Client: The target is the bacterial response regulator PleD: MPKILIVDDIRSDVQLMADTLRPAGYECIRASNGLEAIERARTEQPDLILLDIVMPGQDGFATCRQLKRDATTKHIPVVIVSSKNGESDRFWSQRQGAADYLTKPFSPNDLLAIVRKYV

The starting antibody Fv is: VH: QVQLVQSGAEVKKPGASVKVSCKASGYNFLRGRLNWVRQATGQGLEWMGWMIPKNGSTGYAQKFQGRVTMTRNTSISTAYMELSSLRSEDTAVYYCARYMLSSGDVDGPIKAVWGQGTTVTVSS VL: QSVLTQPPSVSAAPGQKVTISCSGSSSNIGRNLVYWYQQLPGTAPKLLIYSNNKRASGIPDRFSGSKSGTSATLGITGLQTGDEADYYCGTLLNTDPGESVFGGGTKLTVL

Predicted complex (target, then binder):
Amino acid sequence: MPKILIVDDIRSDVQLMADTLRPAGYECIRASNGLEAIERARTEQPDLILLDIVMPGQDGFATCRQLKRDATTKHIPVVIVSSKNGESDRFWSQRQGAADYLTKPFSPNDLLAIVRKYV
Amino acid sequence: QVQLVQSGAEVKKPGASVKVSCKASGYNFLRGRLNWVRQATGQGLEWMGWMIPKNGSTGYAQKFQGRVTMTRNTSISTAYMELSSLRSEDTAVYYCARYMLSSGDVDGPIKAVWGQGTTVTVSS
Amino acid sequence: QSVLTQPPSVSAAPGQKVTISCSGSSSNIGRNLVYWYQQLPGTAPKLLIYSNNKRASGIPDRFSGSKSGTSATLGITGLQTGDEADYYCGTLLNTDPGESVFGGGTKLTVL
């Protein structure tokens, strides 16, 4: 069963994603901040990371960069999840090594489609 | 029942090698990093390294670089730690361990699963 | 000589509160998550606290953790005789691919 790490400080957003992914055959785990995300990625070795870059007091782009530099996690694809802030968020996502970008709000089908690309 | 079951106690002479096994059951062995930790009698915990069963990659504490090798056999869900050039100060209990989520909730607490420990005695 | 410094021992009476400190640096505790372990005599360590302040599965709420700067603290309230054990903090060193380290341990005596 493929494992998805969802990084988001808002519990309800995580639960919404998990409620879409679990019935589709994915195991879901959460991290509520960037430091926890790195530790969970190292220890749990997920198949995909969904990383919300808009977290209070957190630099989601720096988190992505660190995941892609770490020998134990750099092979794990990272999809950046962001509000509709256009070209700048997509540009910086690519610069930090993100595999893809998912704009909030998204439908269950949008989420499933992007996860299938990488798992 | 998630378990890590280790091989039995060993007595070795200085200069020999020891290979400790750690058999996993009750979870997918390819999921999650395993750690090896040792503890000499009356002493603190000492981290030795980690191994990722999925691809066999490892990270060793600098103190053990060149003497330790951590491997696995995925077909029998078993991890191994081999320590060479043994000295008397390598006498210790050796543990394998991992973290994992308690089941059910994406936000559920984690737990640590430890093997029962393997006593290695190095004496001349 | 441990990178993480703990007091060698602490003691308190049943029902009391005790804290156990763990001092590190900006390259370990300052940048990384802190874990706390309990080791009862003759047993493997047991995880108490992960991610600085989150209780592991099955750990009662009288155990708490916190982190400030380069130091971490384990708090235990309502002390029980069964809490008599060795306690270790742990974290990552800021090395690639990330080396883990434990503190030297603290022996808690419940008098």

Consultant: All structures and effects discussed here come from computation, not experiment.

Client: Numbering each chain sequentially, with target residues unprefixed, how does binding compare following methionine in place of H:Ile110?

Consultant: The start has no reliable pose, so this CDR-H3 residue's contacts are unknown. The mutant is predicted to bind better and becomes the template for further mutations. Methionine makes no lasting target contact, leaving the gain unexplained.

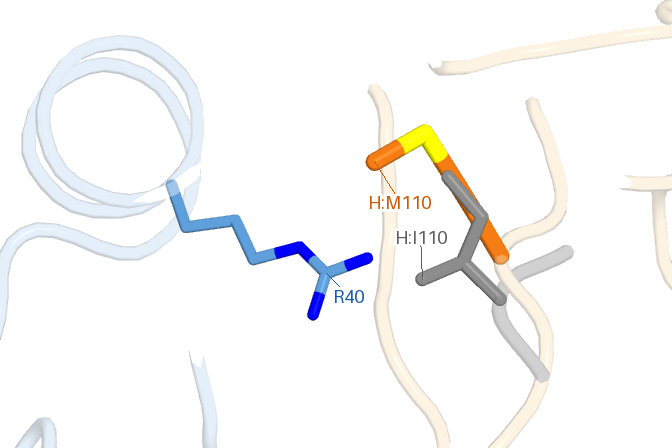
Methionine (orange) in place of H:Ile110 (gray), with target Arg40 (blue). Only one of the repeated predictions is pictured each time, with dashes for its possible hydrogen bonds; the description keeps to bonds found in a majority of the models.

Client: Can asparagine in place of H:Leu101, with lysine in place of L:Ser51, be regarded as beneficial?

Consultant: In CDR-H3, the leucine rests against Ile29, Arg40 and Glu44, its backbone hydrogen-bonding to Glu44. The CDR-L2 serine grazes Glu36 and Arg40. The pair is predicted to be severely detrimental, so the template stays. No credible pose remains; losing leucine's nonpolar packing may contribute.

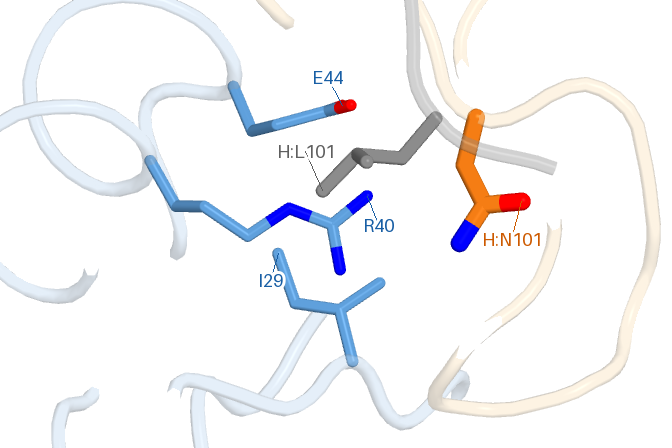
Asparagine in place of H:Leu101, with Ile29, Arg40 and Glu44.

Client: After only lysine in place of L:Ser51, beside Glu36 and Arg40, how well does the antibody bind?

Consultant: Much less well than the template, the prediction says, again without a dependable pose. This mutation suffices to do harm, perhaps because a long, positive side chain fits poorly near Arg40.

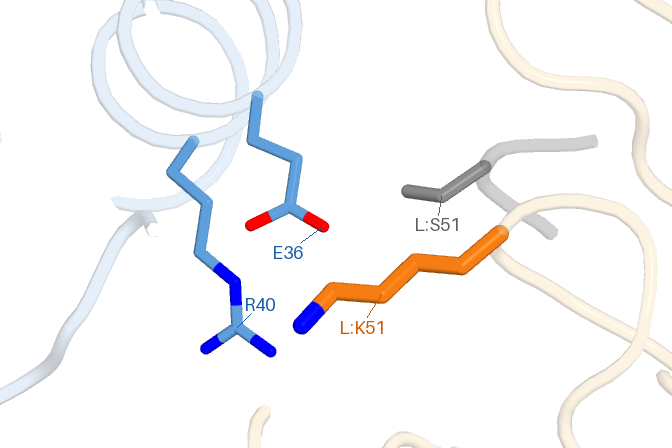
Lysine in place of L:Ser51, with Glu36 and Arg40.

Client: Describe binding with tryptophan in place of L:Lys54 and serine in place of L:Asn94.

Consultant: The CDR-L2 lysine forms a salt bridge with Glu36, though close to positive Arg40; the CDR-L3 asparagine brushes Gln66. Predicted binding is weaker than the template's. The pose becomes uncertain, plausibly through losing the salt bridge, but neither mutation is isolated.

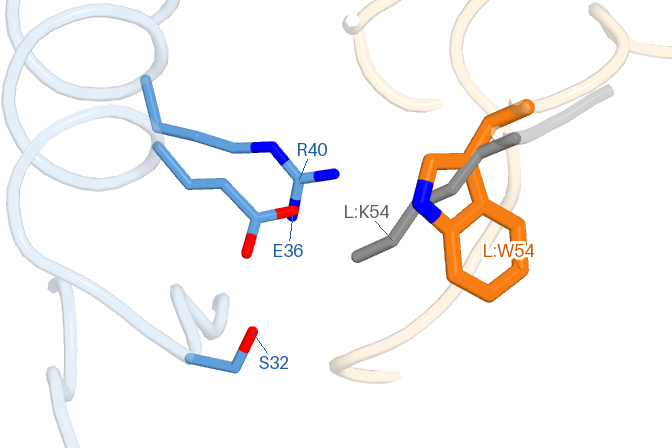
Tryptophan in place of L:Lys54, with Ser32, Glu36 and Arg40.

Client: Is complex formation favoured or disfavoured by serine in place of L:Arg31 and leucine in place of L:Pro97?

Consultant: The CDR-L1 arginine just reaches Leu35, while the CDR-L3 proline has no stable contact. Formation is predicted to be favoured, and both mutations enter the template. Serine still skims Leu35, and leucine grazes Thr72. Elsewhere, H:Arg33 meets Thr72, H:Trp50 meets Ala71, and L:Ser51 hydrogen-bonds to Glu39, suggesting an indirect gain as the loops resettle.

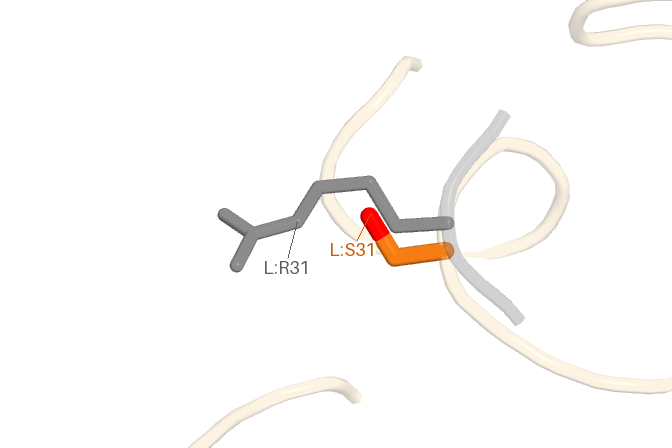
Serine in place of L:Arg31, with no target residue near enough to show.

Client: Following tyrosine in place of H:Val106 and leucine in place of L:Tyr50, how does binding compare?

Consultant: The CDR-H3 valine lies against Val14, Cys28, Ile29 and Arg30, pairing backbones with Arg30. The framework tyrosine brushes Arg40. Modelled binding is comparable, so the template stands. H:Tyr106 adds Ala18, Arg22 and a hydrogen bond to Gln15 but loses the backbone pairing, while L:Leu50 holds no contact. Gains and losses may cancel.

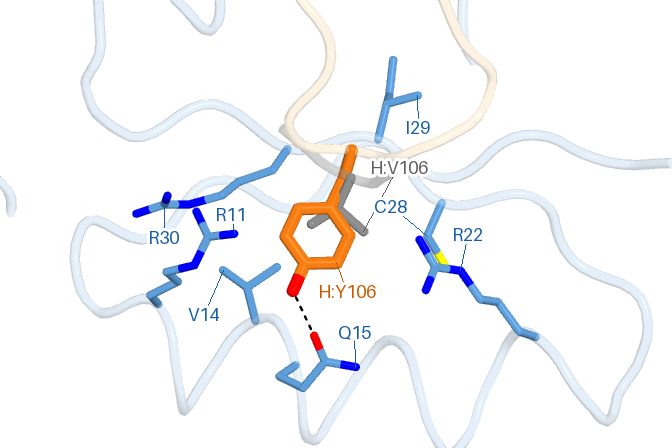
Tyrosine in place of H:Val106, with Val14, Gln15, Arg22 and Arg30.

Client: Are glycine in place of H:Ile52 and serine in place of H:Asp105 beneficial?

Consultant: The CDR-H2 isoleucine contacts Gln45 and Thr72; the CDR-H3 aspartate forms a salt bridge with Arg11. Yes, the pair is computed to be beneficial and joins the template. Glycine only skims Thr72, and serine Cys28 and Ile29. However, H:Arg31 now hydrogen-bonds to the Gln45 backbone, despite nearing positive Lys3, and H:Met110 meets Glu39, while H:Val106 leaves Val14. Smaller residues may let neighbouring loops seat better.

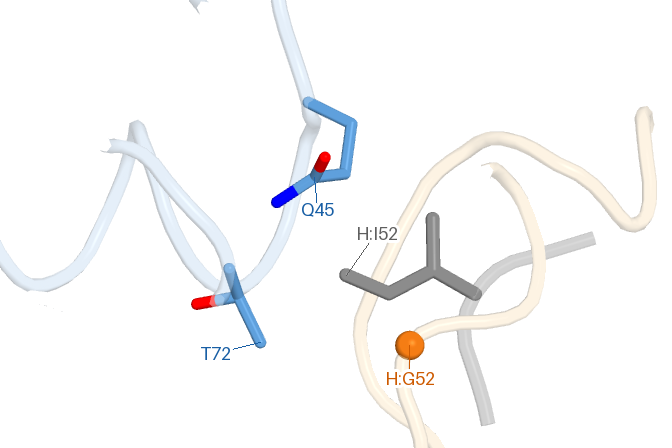
Glycine in place of H:Ile52, with Gln45 and Thr72.

Client: After serine in place of L:Asn52 and threonine in place of L:Asn94, how well does it bind?

Consultant: L:Asn52, in CDR-L2, has no persistent contact, whereas L:Asn94 now nestles against Leu35 and Gln66. Expected binding is far poorer than the template's. Serine remains disengaged, and threonine merely grazes Leu35, Arg42 and Gln66. L:Leu93 loses its backbone hydrogen bond to Arg42, and L:Asp96 leaves Arg69, so branched threonine may be distorting CDR-L3.

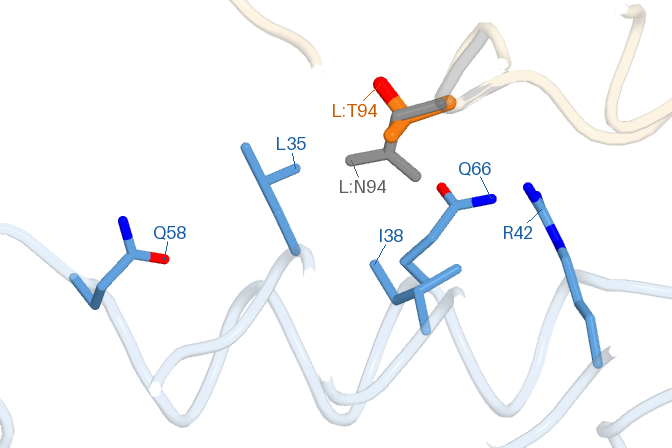
Threonine in place of L:Asn94, with Leu35, Arg42 and Gln66.

Client: Describe binding with isoleucine in place of H:Met110 and histidine in place of L:Leu92.

Consultant: The methionine lies against Glu39; the CDR-L3 leucine hardly reaches Arg42. This mutant is predicted to bind more tightly and becomes the template. Isoleucine only brushes Arg40, but histidine takes over at Glu39. H:Asp107 gains packing against Arg30, L:Ser51 hydrogen-bonds to Glu36, and L:Lys54 escapes Arg40's like charge, although L:Leu93 loses its bond to Arg42. Since isoleucine fares worse than methionine in the starting context, a polar histidine beside glutamate is the likelier, though unproven, cause.

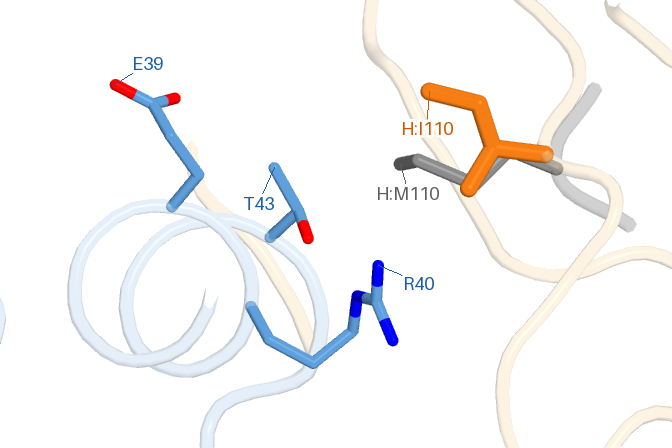
Isoleucine in place of H:Met110, with Glu39, Arg40 and Thr43.

Client: Is the complex favoured or disfavoured by phenylalanine in place of H:Arg98 and tyrosine in place of H:Val106?

Consultant: The CDR-H3 arginine hydrogen-bonds to the Thr43 backbone; the valine touches Ile29 and pairs backbones with Arg30. The complex is predicted to be disfavoured, so neither is kept. Tyrosine retains the pairing and adds Val14, Arg22 and a bond to Gln15. Phenylalanine cannot donate arginine's hydrogen bond and loses contact, making it the likelier culprit.

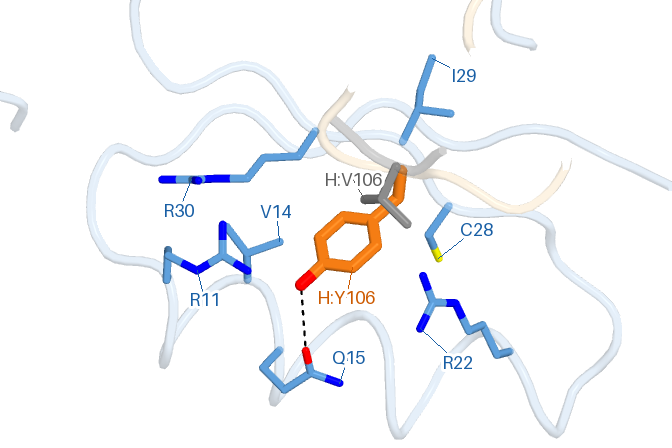
Tyrosine in place of H:Val106, with Gln15, Arg22, Ile29 and Arg30.

Client: Following glycine in place of H:Asp107 and aspartate in place of L:Ser51, how does binding compare?

Consultant: H:Asp107, in CDR-H3, forms salt bridges with Arg11 and Arg30, and the serine hydrogen-bonds to Glu36. Computed binding is far worse than the template's, with no convincing pose. Removing those bridges and putting negative charge beside Glu36 could both hurt.

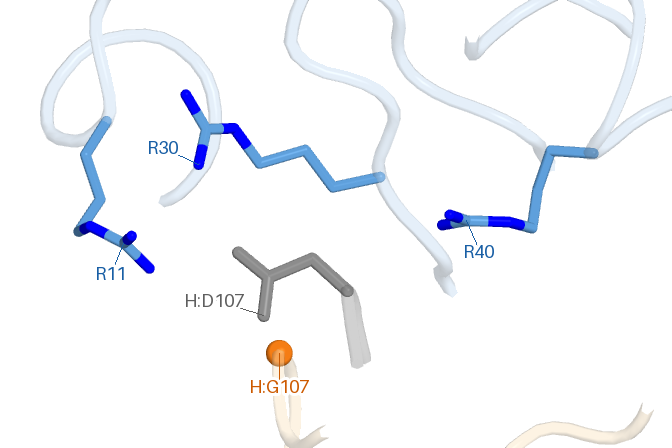
Glycine in place of H:Asp107, laid onto the template's pose, with Arg11, Arg30 and Arg40.

Client: Is threonine in place of H:Trp50 beneficial?

Consultant: This CDR-H2 tryptophan covers Ala71 and Thr72 in a target loop. No, the mutation is predicted to be strongly detrimental and is dropped. Threonine keeps no contact, and L:His92 leaves Glu39. It is probably too small to span the gap the indole ring fills.

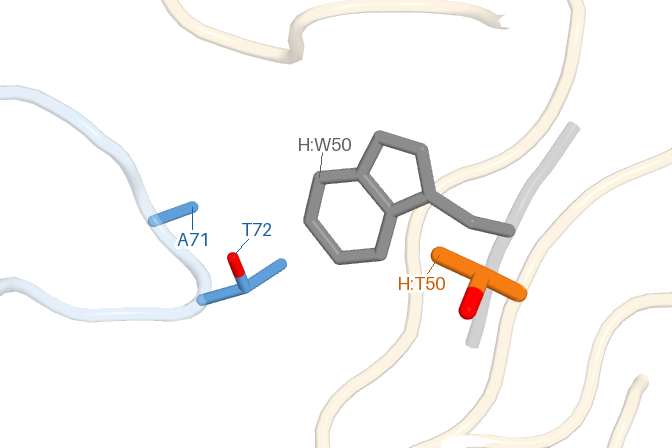
Threonine in place of H:Trp50, with Ala71 and Thr72.

Client: After leucine in place of H:Arg33 and threonine in place of L:Leu97, how well does it bind?

Consultant: The CDR-H1 arginine lies against Thr72 and Arg42, pairing backbones with the latter despite their like charges. L:Leu97 now lacks a steady partner. Predicted binding falls, and the template remains. H:Leu33 contacts Arg42, Gln45 and Thr72 without the backbone bond, and threonine grazes Ala71. H:Lys54 gains a salt bridge with Asp47, but H:Val106 leaves Ile29, and L:Leu33 and L:Ser51 lose their hold on Glu36, suggesting an unhelpful shift across the interface.

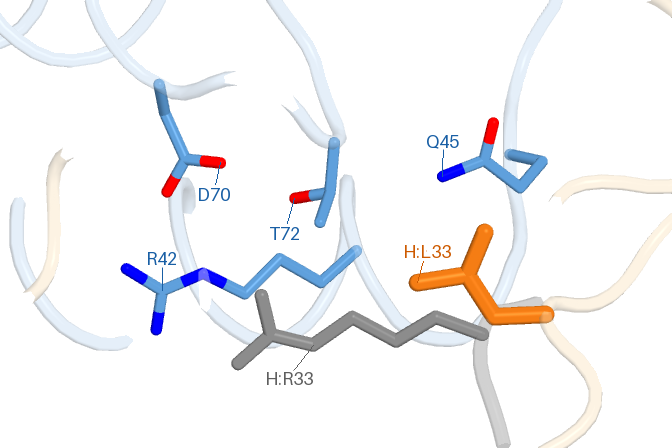
Leucine in place of H:Arg33, with Arg42, Gln45 and Thr72.

Client: Describe binding with methionine in place of H:Val106, which contacts Ile29 and the Arg30 backbone.

Consultant: It is expected to bind much like the template, which is retained. Methionine preserves both contacts and adds Val14 and Cys28. Extra side-chain packing here seems to bring little.

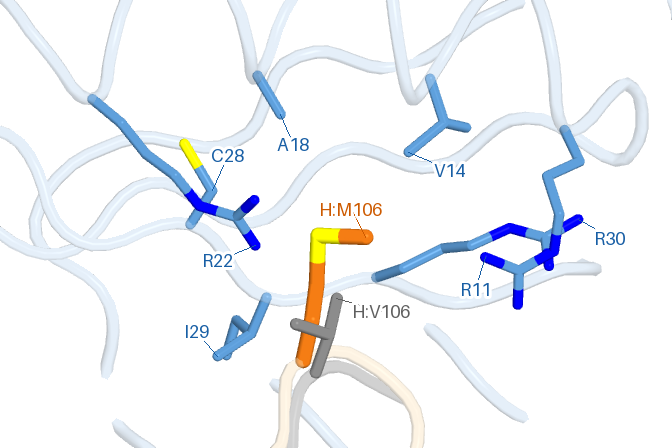
Methionine in place of H:Val106, with Val14, Cys28, Ile29 and Arg30.

Client: Which design is best overall?

Consultant: The one carrying H:Gly52, H:Ser105, L:Ser31, L:His92 and L:Leu97, predicted to bind far better than the start: VH: QVQLVQSGAEVKKPGASVKVSCKASGYNFLRGRLNWVRQATGQGLEWMGWMGPKNGSTGYAQKFQGRVTMTRNTSISTAYMELSSLRSEDTAVYYCARYMLSSGSVDGPIKAVWGQGTTVTVSS VL: QSVLTQPPSVSAAPGQKVTISCSGSSSNIGSNLVYWYQQLPGTAPKLLIYSNNKRASGIPDRFSGSKSGTSATLGITGLQTGDEADYYCGTHLNTDLGESVFGGGTKLTVL

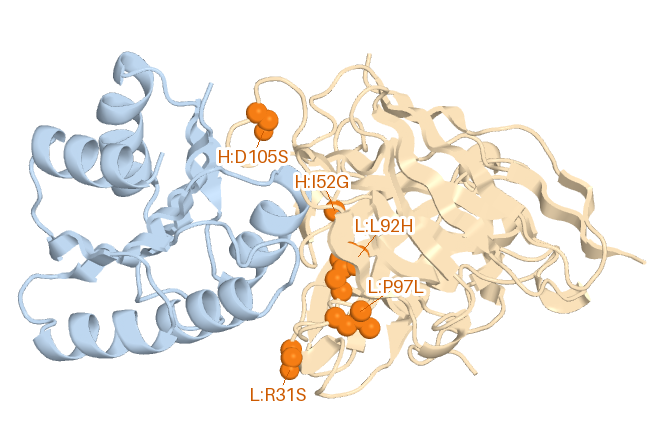
The final complex, with PleD pale blue, the antibody pale orange and side chains differing from the start as orange spheres.

Client: What does this target want from a binder?

Consultant: The predictions favour a large aromatic at H:Trp50 against Ala71 and Thr72, and a small hydrogen-bonding residue at L:Ser51 beside Glu36. Paired mutations suggest, less certainly, keeping hydrophobic H:Leu101 on Ile29, acidic H:Asp107 at Arg11 and Arg30, and basic L:Lys54 at Glu36. They also support H:Arg33 and H:Arg98 bonding to the target's helical backbone, with polar L:His92 and L:Asn94 against Glu39 and Gln66.

They argue against lysine, and possibly any charge, in place of L:Ser51, against shrinking H:Trp50, and against disturbing CDR-L3 around L:Asn94. H:Val106 appears to tolerate larger side chains, but their added contacts bring no predicted gain.